Q: The target is the 8-oxo-dGTP pyrophosphatase MutT, a NUDIX family protein from Bacillales: MKELNKVTAYIIRVKENKYQLLTFLEEGVESFGLQVPGGTLEAGETLEECLVREIYEEARLEDIILNSYLGQISYPLEEKDTIITRHFYQLSVDECEEAFTIVVQSNDEDNGWIYKYRWIDLSPDHFLDLGGKLGRCLNELYRELYKK

The starting design is a 93-residue minibinder: MVEVDDFIERYGKDFADNFKQFVREVYAVSPEAVSDIAERLDRELEPGDTPVERRRKVMDAMVEVLGKYGGKAKQYGKKLDKHEDLFDSGDDN

Modelled complex:
Amino acid sequence: MKELNKVTAYIIRVKENKYQLLTFLEEGVESFGLQVPGGTLEAGETLEECLVREIYEEARLEDIILNSYLGQISYPLEEKDTIITRHFYQLSVDECEEAFTIVVQSNDEDNGWIYKYRWIDLSPDHFLDLGGKLGRCLNELYRELYKK
Amino acid sequence: MVEVDDFIERYGKDFADNFKQFVREVYAVSPEAVSDIAERLDRELEPGDTPVERRRKVMDAMVEVLGKYGGKAKQYGKKLDKHEDLFDSGDDN
Repeated sequence: MKELNKVTAYIIRVKENKYQLLTFLEEGVESFGLQVPGGTLEAGETLEECLVREIYEEARLEDIILNSYLGQISYPLEEKDTIITRHFYQLSVDECEEAFTIVVQSNDEDNGWIYKYRWIDLSPDHFLDLGGKLGRCLNELYRELYKK
Repeated sequence: MVEVDDFIERYGKDFADNFKQFVREVYAVSPEAVSDIAERLDRELEPGDTPVERRRKVMDAMVEVLGKYGGKAKQYGKKLDKHEDLFDSGDDN
């Protein structure tokens, strides 16, 4: 049984007294749903090093603030004899474009893929739907943002 | 030539709803690839398959058949292979 660790970044800003989440749609496969930056831990990296690397590769963002570790989930990818452990982080950025497009630059099969970024308003009354397992710590994020 | 809605109804029931959208995107690029996938699945699916076994066979057929094409069809196969866990039918309440 192989084990992979993945990081997932919930990047937040405040605009006009509302929290917003940075999301993207992948050009050509919008059916995958709204995504957030992330990727697989490489040998010799810590999770935080991986997080910083993936955010730069996939969003070209630097100068981000790590706010919180939100948690993790583990699940099988049965067809590959693999257990995935996905780690979720809350981060913030003060200044960022309203919308932008990234051509991924990596040493992997995703080199050249196109991610179209935009900010989505968060609301305590509305469920945000992210693709696949990417939304599994949104409850924890909402608790952090809307503390009672 | 298989109709896309028939493909989705026969082979997509063990997947999340975004699988249906993905199949329509593939079909728009290559109806022939979808037909080839259906032909392979008609041979390989068995009445005794569990939902997990069916999902595995459907996913493998899509990745492998699309991989034999060029252009955008091949790219859909690569994206599917990279993002397999986006289509899990997992119902985590």

What is the site like?

A: The target offers nonpolar surface at Val29, Phe32 and Trp113, beside acidic Glu26. Its Tyr75, Leu77 and Arg86 lie in strands flanking a charged loop of Glu78, Glu79 and Lys80. The binder meets these with helices 2, 4 and 5. All structures and outcomes here are computed, not measured.

Q: In the model, does the first round, F22I+D85I, tighten or loosen the complex?

A: Neither; the modelled complex is about as stable. Binder residue 22 still rests on target Phe32. Binder Ile85 joins it, giving up aspartate's hydrogen bond to target Tyr75 and salt bridge to Arg86, so packing may offset lost polar contacts. The start remains the parent, the best design so far.

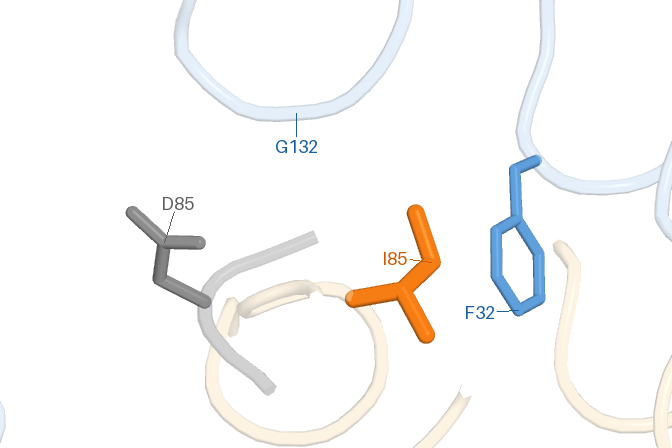
D85I near target Phe32 and Gly132, with the old binder overlaid on the new pose, the old side chain gray, the new orange and target residues blue. In every panel, a dashed line is a polar contact in that particular model; only those that persist from model to model count as bonds in the text.

Q: N18A would impair recognition of the target. True?

A: Not true; predicted recognition stays steady. Binder Asn18, in helix 2, only grazes target Ser31 and Phe32, so shortening it probably sacrifices little.

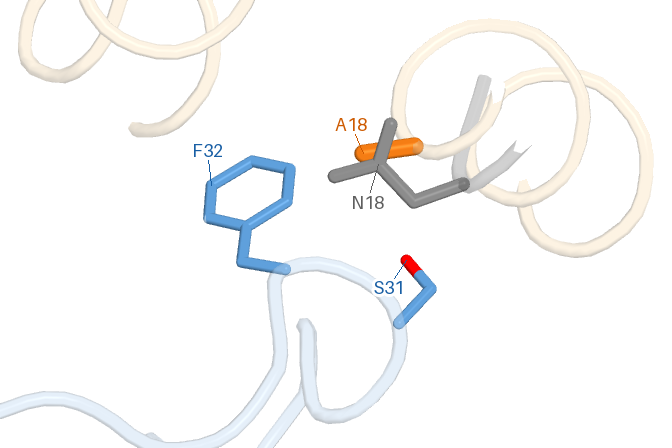
N18A beside target Ser31 and Phe32.

Q: Weaker or stronger: the binder with Y76L+L80K?

A: Weaker, as modelled. In the parent's helix 5, Tyr76 hydrogen-bonds to the backbone of target Gly28 and lies against Val29, while Leu80 brushes target Phe32. A charge near that ring may be costly, but the variant has no reliable pose and neither replacement is isolated.

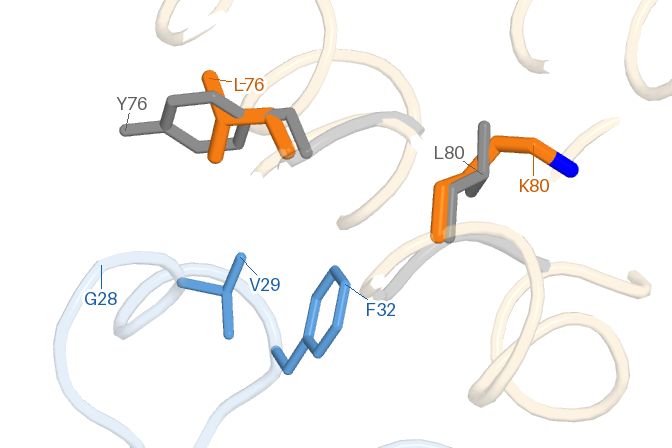
Y76L+L80K with target Gly28, Val29 and Phe32.

Q: Does K79A favour or disfavour binding?

A: It strongly disfavours predicted binding, leaving the pose uncertain. Binder Lys79, in helix 5, lays its hydrocarbon stem across target Val29, Phe32 and Trp113 and pairs its charge with Glu26. Alanine is presumably unable to fill either role.

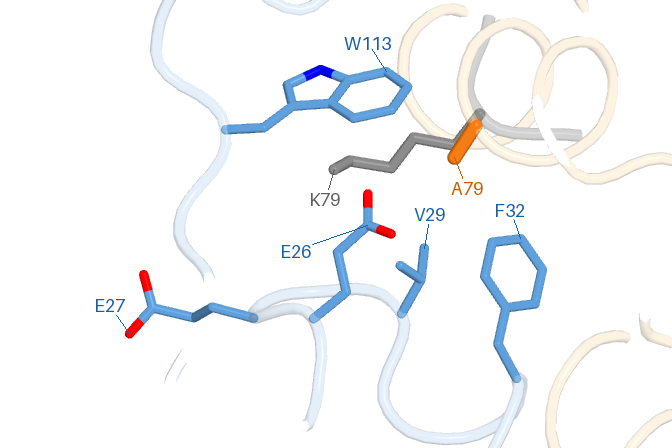
K79A with target Glu26, Val29, Phe32 and Trp113.

Q: Does E25V raise, lower or preserve binding?

A: It preserves computed binding. Binder Glu25 hydrogen-bonds to target Ser31 but sits near negatively charged Glu30. Valine, which just reaches target Gly28, removes both the bonds and the repulsion, perhaps an even trade.

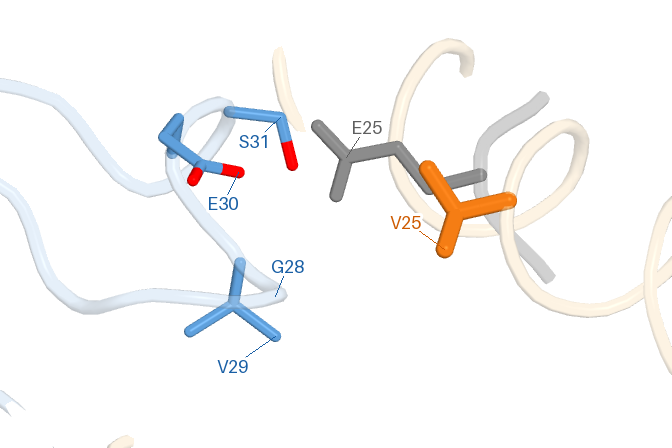
E25V near target Gly28, Glu30 and Ser31.

Q: Does H83T tighten or loosen the complex?

A: It loosens the modelled complex, and no dependable pose emerges. Binder His83 hydrogen-bonds to target Glu26 and leans on Phe32. Threonine is probably too short to do both.

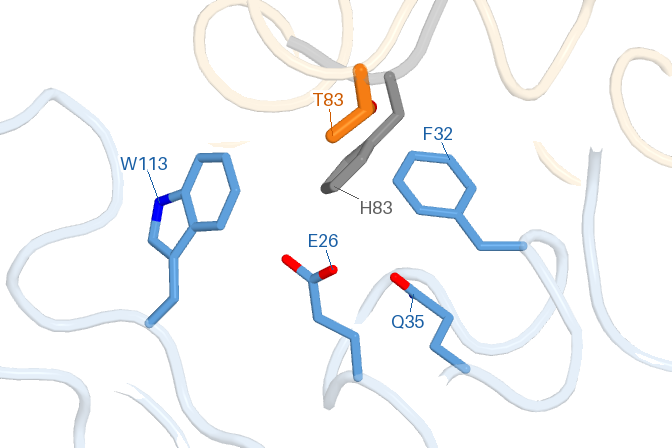
H83T with target Glu26, Phe32 and Trp113.

Q: Would Q21K+R56K impair recognition?

A: No, it is expected to hold steady. Binder Lys21 makes less contact with target Ser31 than glutamine does. In the binder's helix 4, Lys56 retains arginine's charge and its contact with target Glu79.

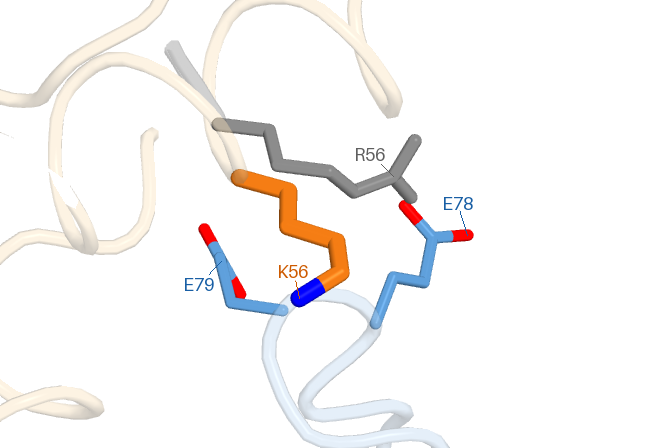
R56K beside target Glu78 and Glu79.

Q: Is the binder with N18F+K79A weaker or stronger?

A: It is predicted to be weaker, with an unresolved pose. The binder again lacks Lys79's bridge to target Glu26, and a ring at binder position 18, near target Phe32 in the parent, does not fully compensate.

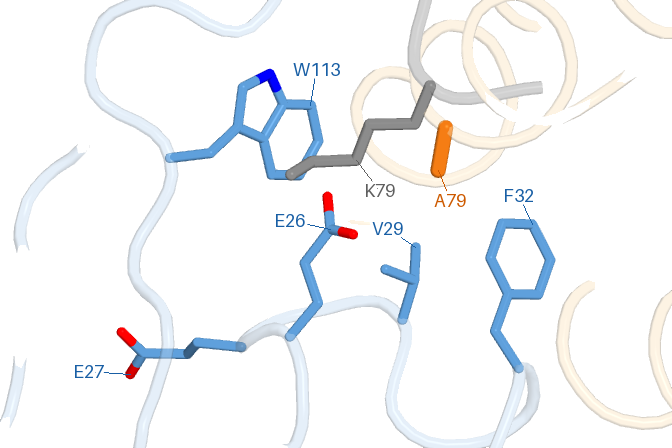
K79A amid target Glu26, Val29, Phe32 and Trp113.

Q: Is binding favoured or disfavoured by R56K+L80I?

A: Neither, in the model. Binder Lys56 stays against target Glu79, while Ile80 gives up a marginal touch on target Phe32. Binder Asp88 also loses its salt bridge to target Lys133, apparently at little cost.

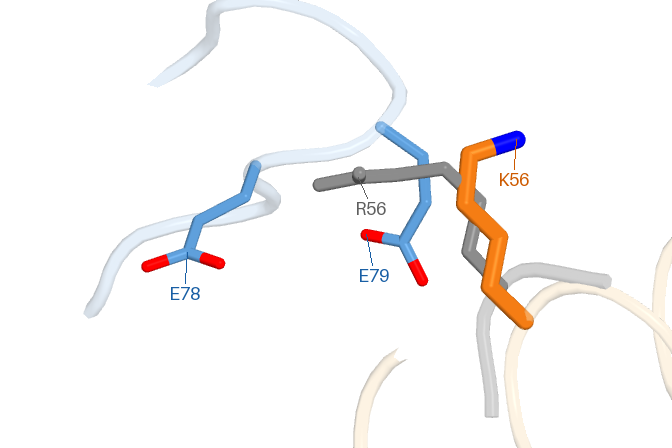
R56K with target Glu78 and Glu79.

Q: Does K79A+E84Y raise, lower or preserve binding?

A: It lowers predicted binding, and the binder cannot be placed reliably. Replacing binder Glu84 removes a salt bridge to target Lys80 along with repulsion from target Glu79. Losing binder Lys79 could explain the decline by itself.

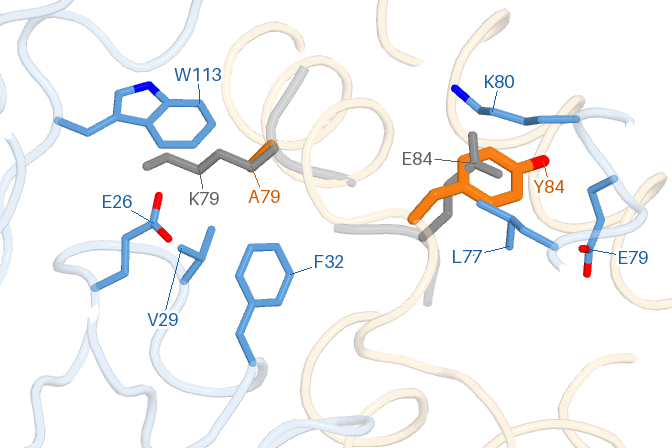
K79A+E84Y with target Glu26, Phe32, Glu79, Lys80 and Trp113.

Q: Is the complex tighter or looser with N18L+V52K?

A: Neither; the prediction hardly moves. Binder Leu18 settles against target Ser31 and Phe32, and binder Lys52 pairs with target Glu78. However, binder Lys79 and Leu86 leave target Phe32, possibly cancelling those gains. The parent is still the start.

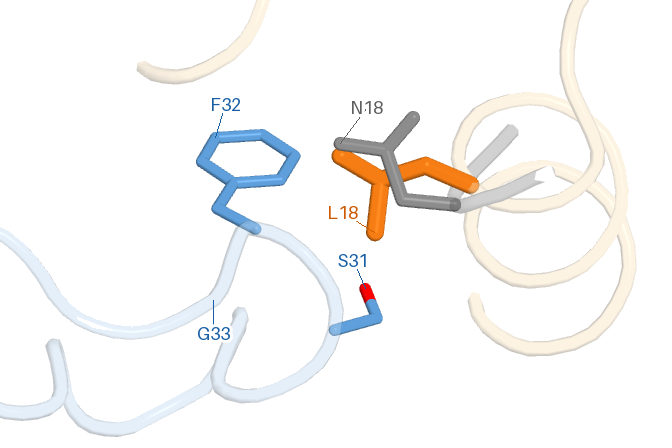
N18L beside target Ser31, Phe32 and Gly33.

Q: R56K+F87I would impair recognition. True?

A: Not true; predicted recognition improves greatly, making this the new parent. Binder Ile87 keeps phenylalanine's contact with target Phe32, binder Lys56 eases away from target Glu79, and binder Leu86 reaches target Gln35. Earlier pairs containing R56K are neutral, hinting that the smaller residue 87 fits better, but no round isolates it.

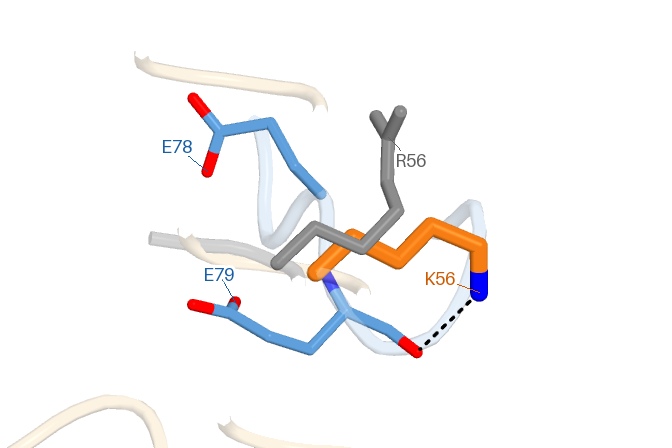
R56K near target Glu78 and Glu79.

Q: Weaker or stronger with D88L?

A: Stronger, by prediction, and it is carried forward. In this parent, Asp88 only skims target Gly132. Leucine instead rests on target Glu79, while binder Ser89 gains contact with target Tyr75 and a backbone hydrogen bond to Lys133. The end of helix 5 seems better seated, despite salt bridges lost elsewhere.

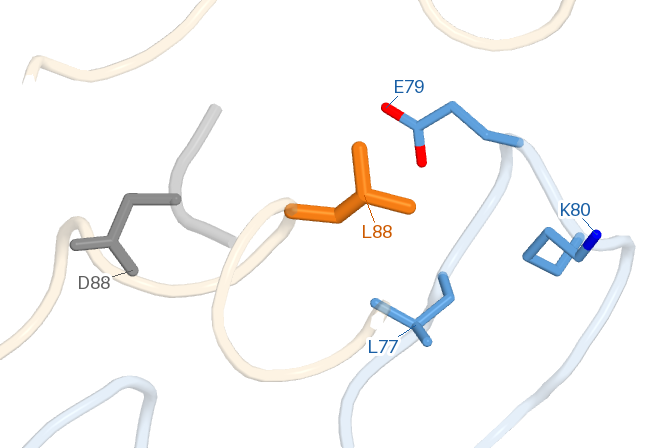
D88L near target Leu77, Glu79 and Lys80, with the old binder overlaid on the new pose.

Q: Does Y76L+H83Q favour or disfavour binding?

A: It favours modelled binding, and both replacements join the parent. Binder Leu76 gives up the hydrogen bond to target Gly28. Binder Gln83 keeps target Glu26 and Phe32 and adds Trp113, while binder Lys79 gains a bond to the backbone of target Glu27. Neither replacement earns sole credit, but tolerance of Leu76 here casts suspicion on L80K earlier.

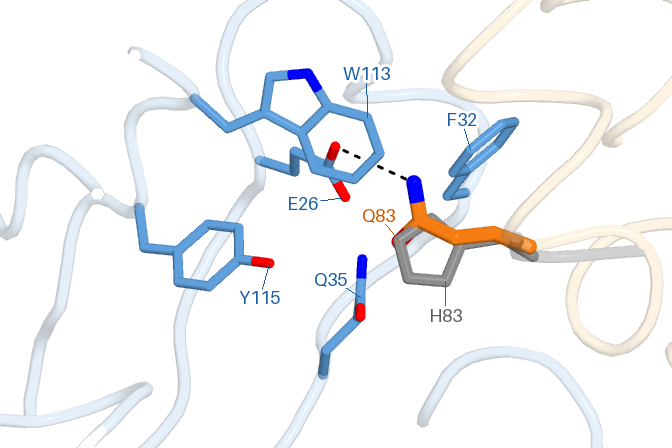
H83Q with target Glu26, Phe32 and Trp113.

Q: Does Q83H+G90S raise, lower or preserve binding?

A: It preserves predicted binding, so the parent stays. Binder His83 holds target Glu26 and Phe32 without Trp113, and binder Ser90, in a loop, scarcely meets target Gly132. Glutamine's extra contact may therefore be dispensable.

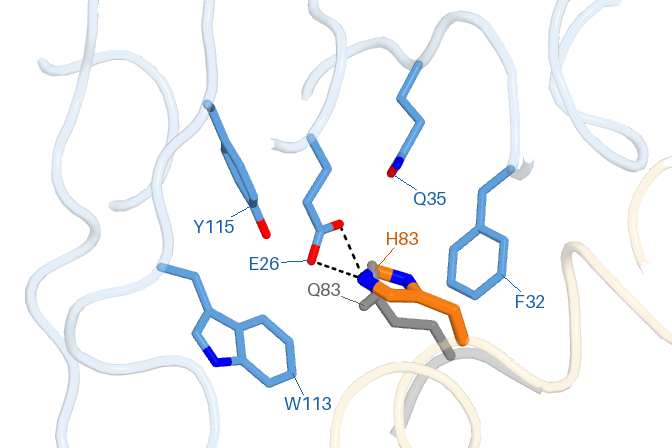
Q83H with target Glu26, Phe32 and Trp113.

Q: Does D60F+K78A tighten or loosen the complex?

A: It loosens the computed complex. Binder Asp60 lies at the edge of target Lys80, and binder Lys78 near target Glu109 and Trp113. Phenylalanine finds no lasting partner, and alanine only brushes that tryptophan. Such faint contacts explain little, though lost charge attraction may matter, as may binder Lys79's lost bond to target Glu27.

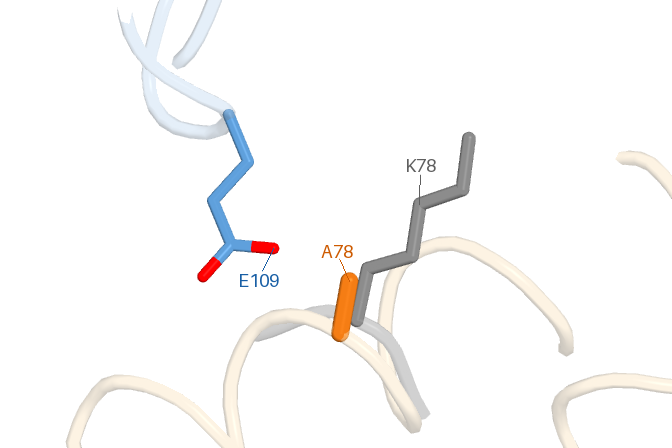
K78A near target Glu109.

Q: Would F22L impair recognition?

A: No, modelled recognition is about the same. Binder Leu22 withdraws from target Val29 and Phe32, and binder Lys79 loses its bridge to target Glu26. Perhaps in compensation, binder Leu80 meets target Phe32 and binder Asn18 bonds to the backbone of target Ser31.

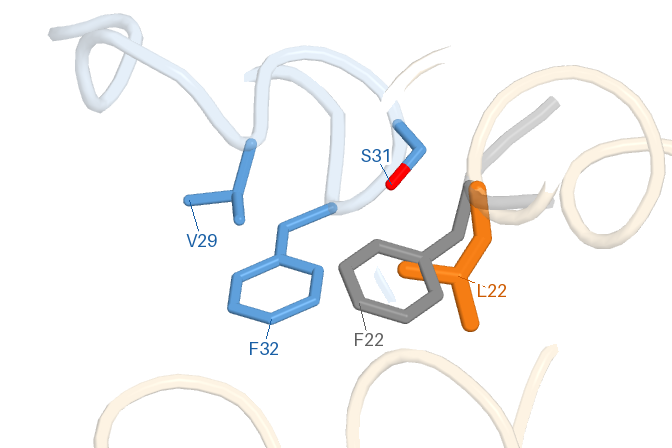
F22L with target Val29, Ser31 and Phe32.

Q: Weaker or stronger: the binder with K79Y?

A: Far weaker, the model predicts. Binder Tyr79 covers target Glu26, Val29, Phe32 and Trp113, but loses the salt bridge to Glu26 and the hydrogen bond to Glu27's backbone. Packing apparently cannot substitute for lysine's flexible, charged tip.

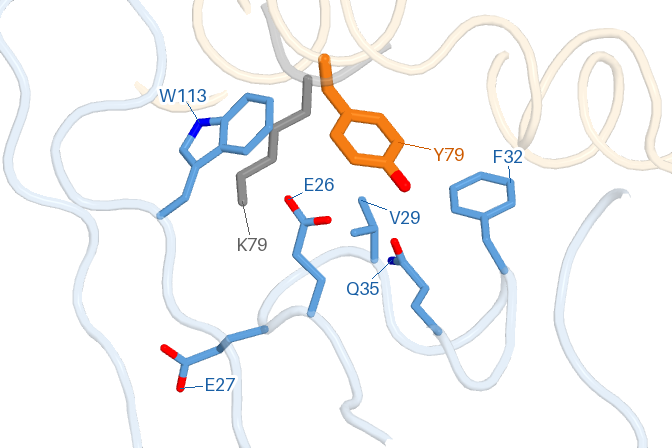
K79Y with target Glu26, Glu27, Val29, Phe32 and Trp113.

Q: Which design comes out best overall?

A: The one carrying R56K+Y76L+H83Q+F87I+D88L, which has a confidently modelled interface and is predicted to bind far better than the start: MVEVDDFIERYGKDFADNFKQFVREVYAVSPEAVSDIAERLDRELEPGDTPVERRKKVMDAMVEVLGKYGGKAKQLGKKLDKQEDLILSGDDN

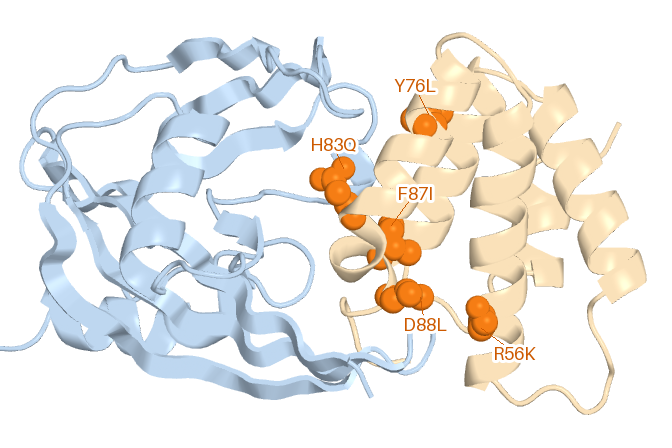
The whole final complex, with the target pale blue, the binder pale orange and side chains that differ from the start as orange spheres.

Q: What does this target want from a binder?

A: The predictions favour an interface carried by binder helix 5. Lysine suits position 79, reaching across target Val29 and Trp113 to Glu26, and glutamine or histidine at 83 bonds to the same glutamate. Binder Leu86 and Ile87 supply aliphatic cover for target Phe32, and binder Leu88 for target Leu77 and Glu79. Binder Glu84 and Asp85 pair with target Lys80 and Arg86, though Asp85 appears replaceable, as do the helix 2 residues tried.

On the binder, the predictions argue against alanine or tyrosine at 79 and threonine at 83. Less certainly, because the replacements come in pairs, they disfavour lysine at 80 and stripping the charges from 60 and 78 together.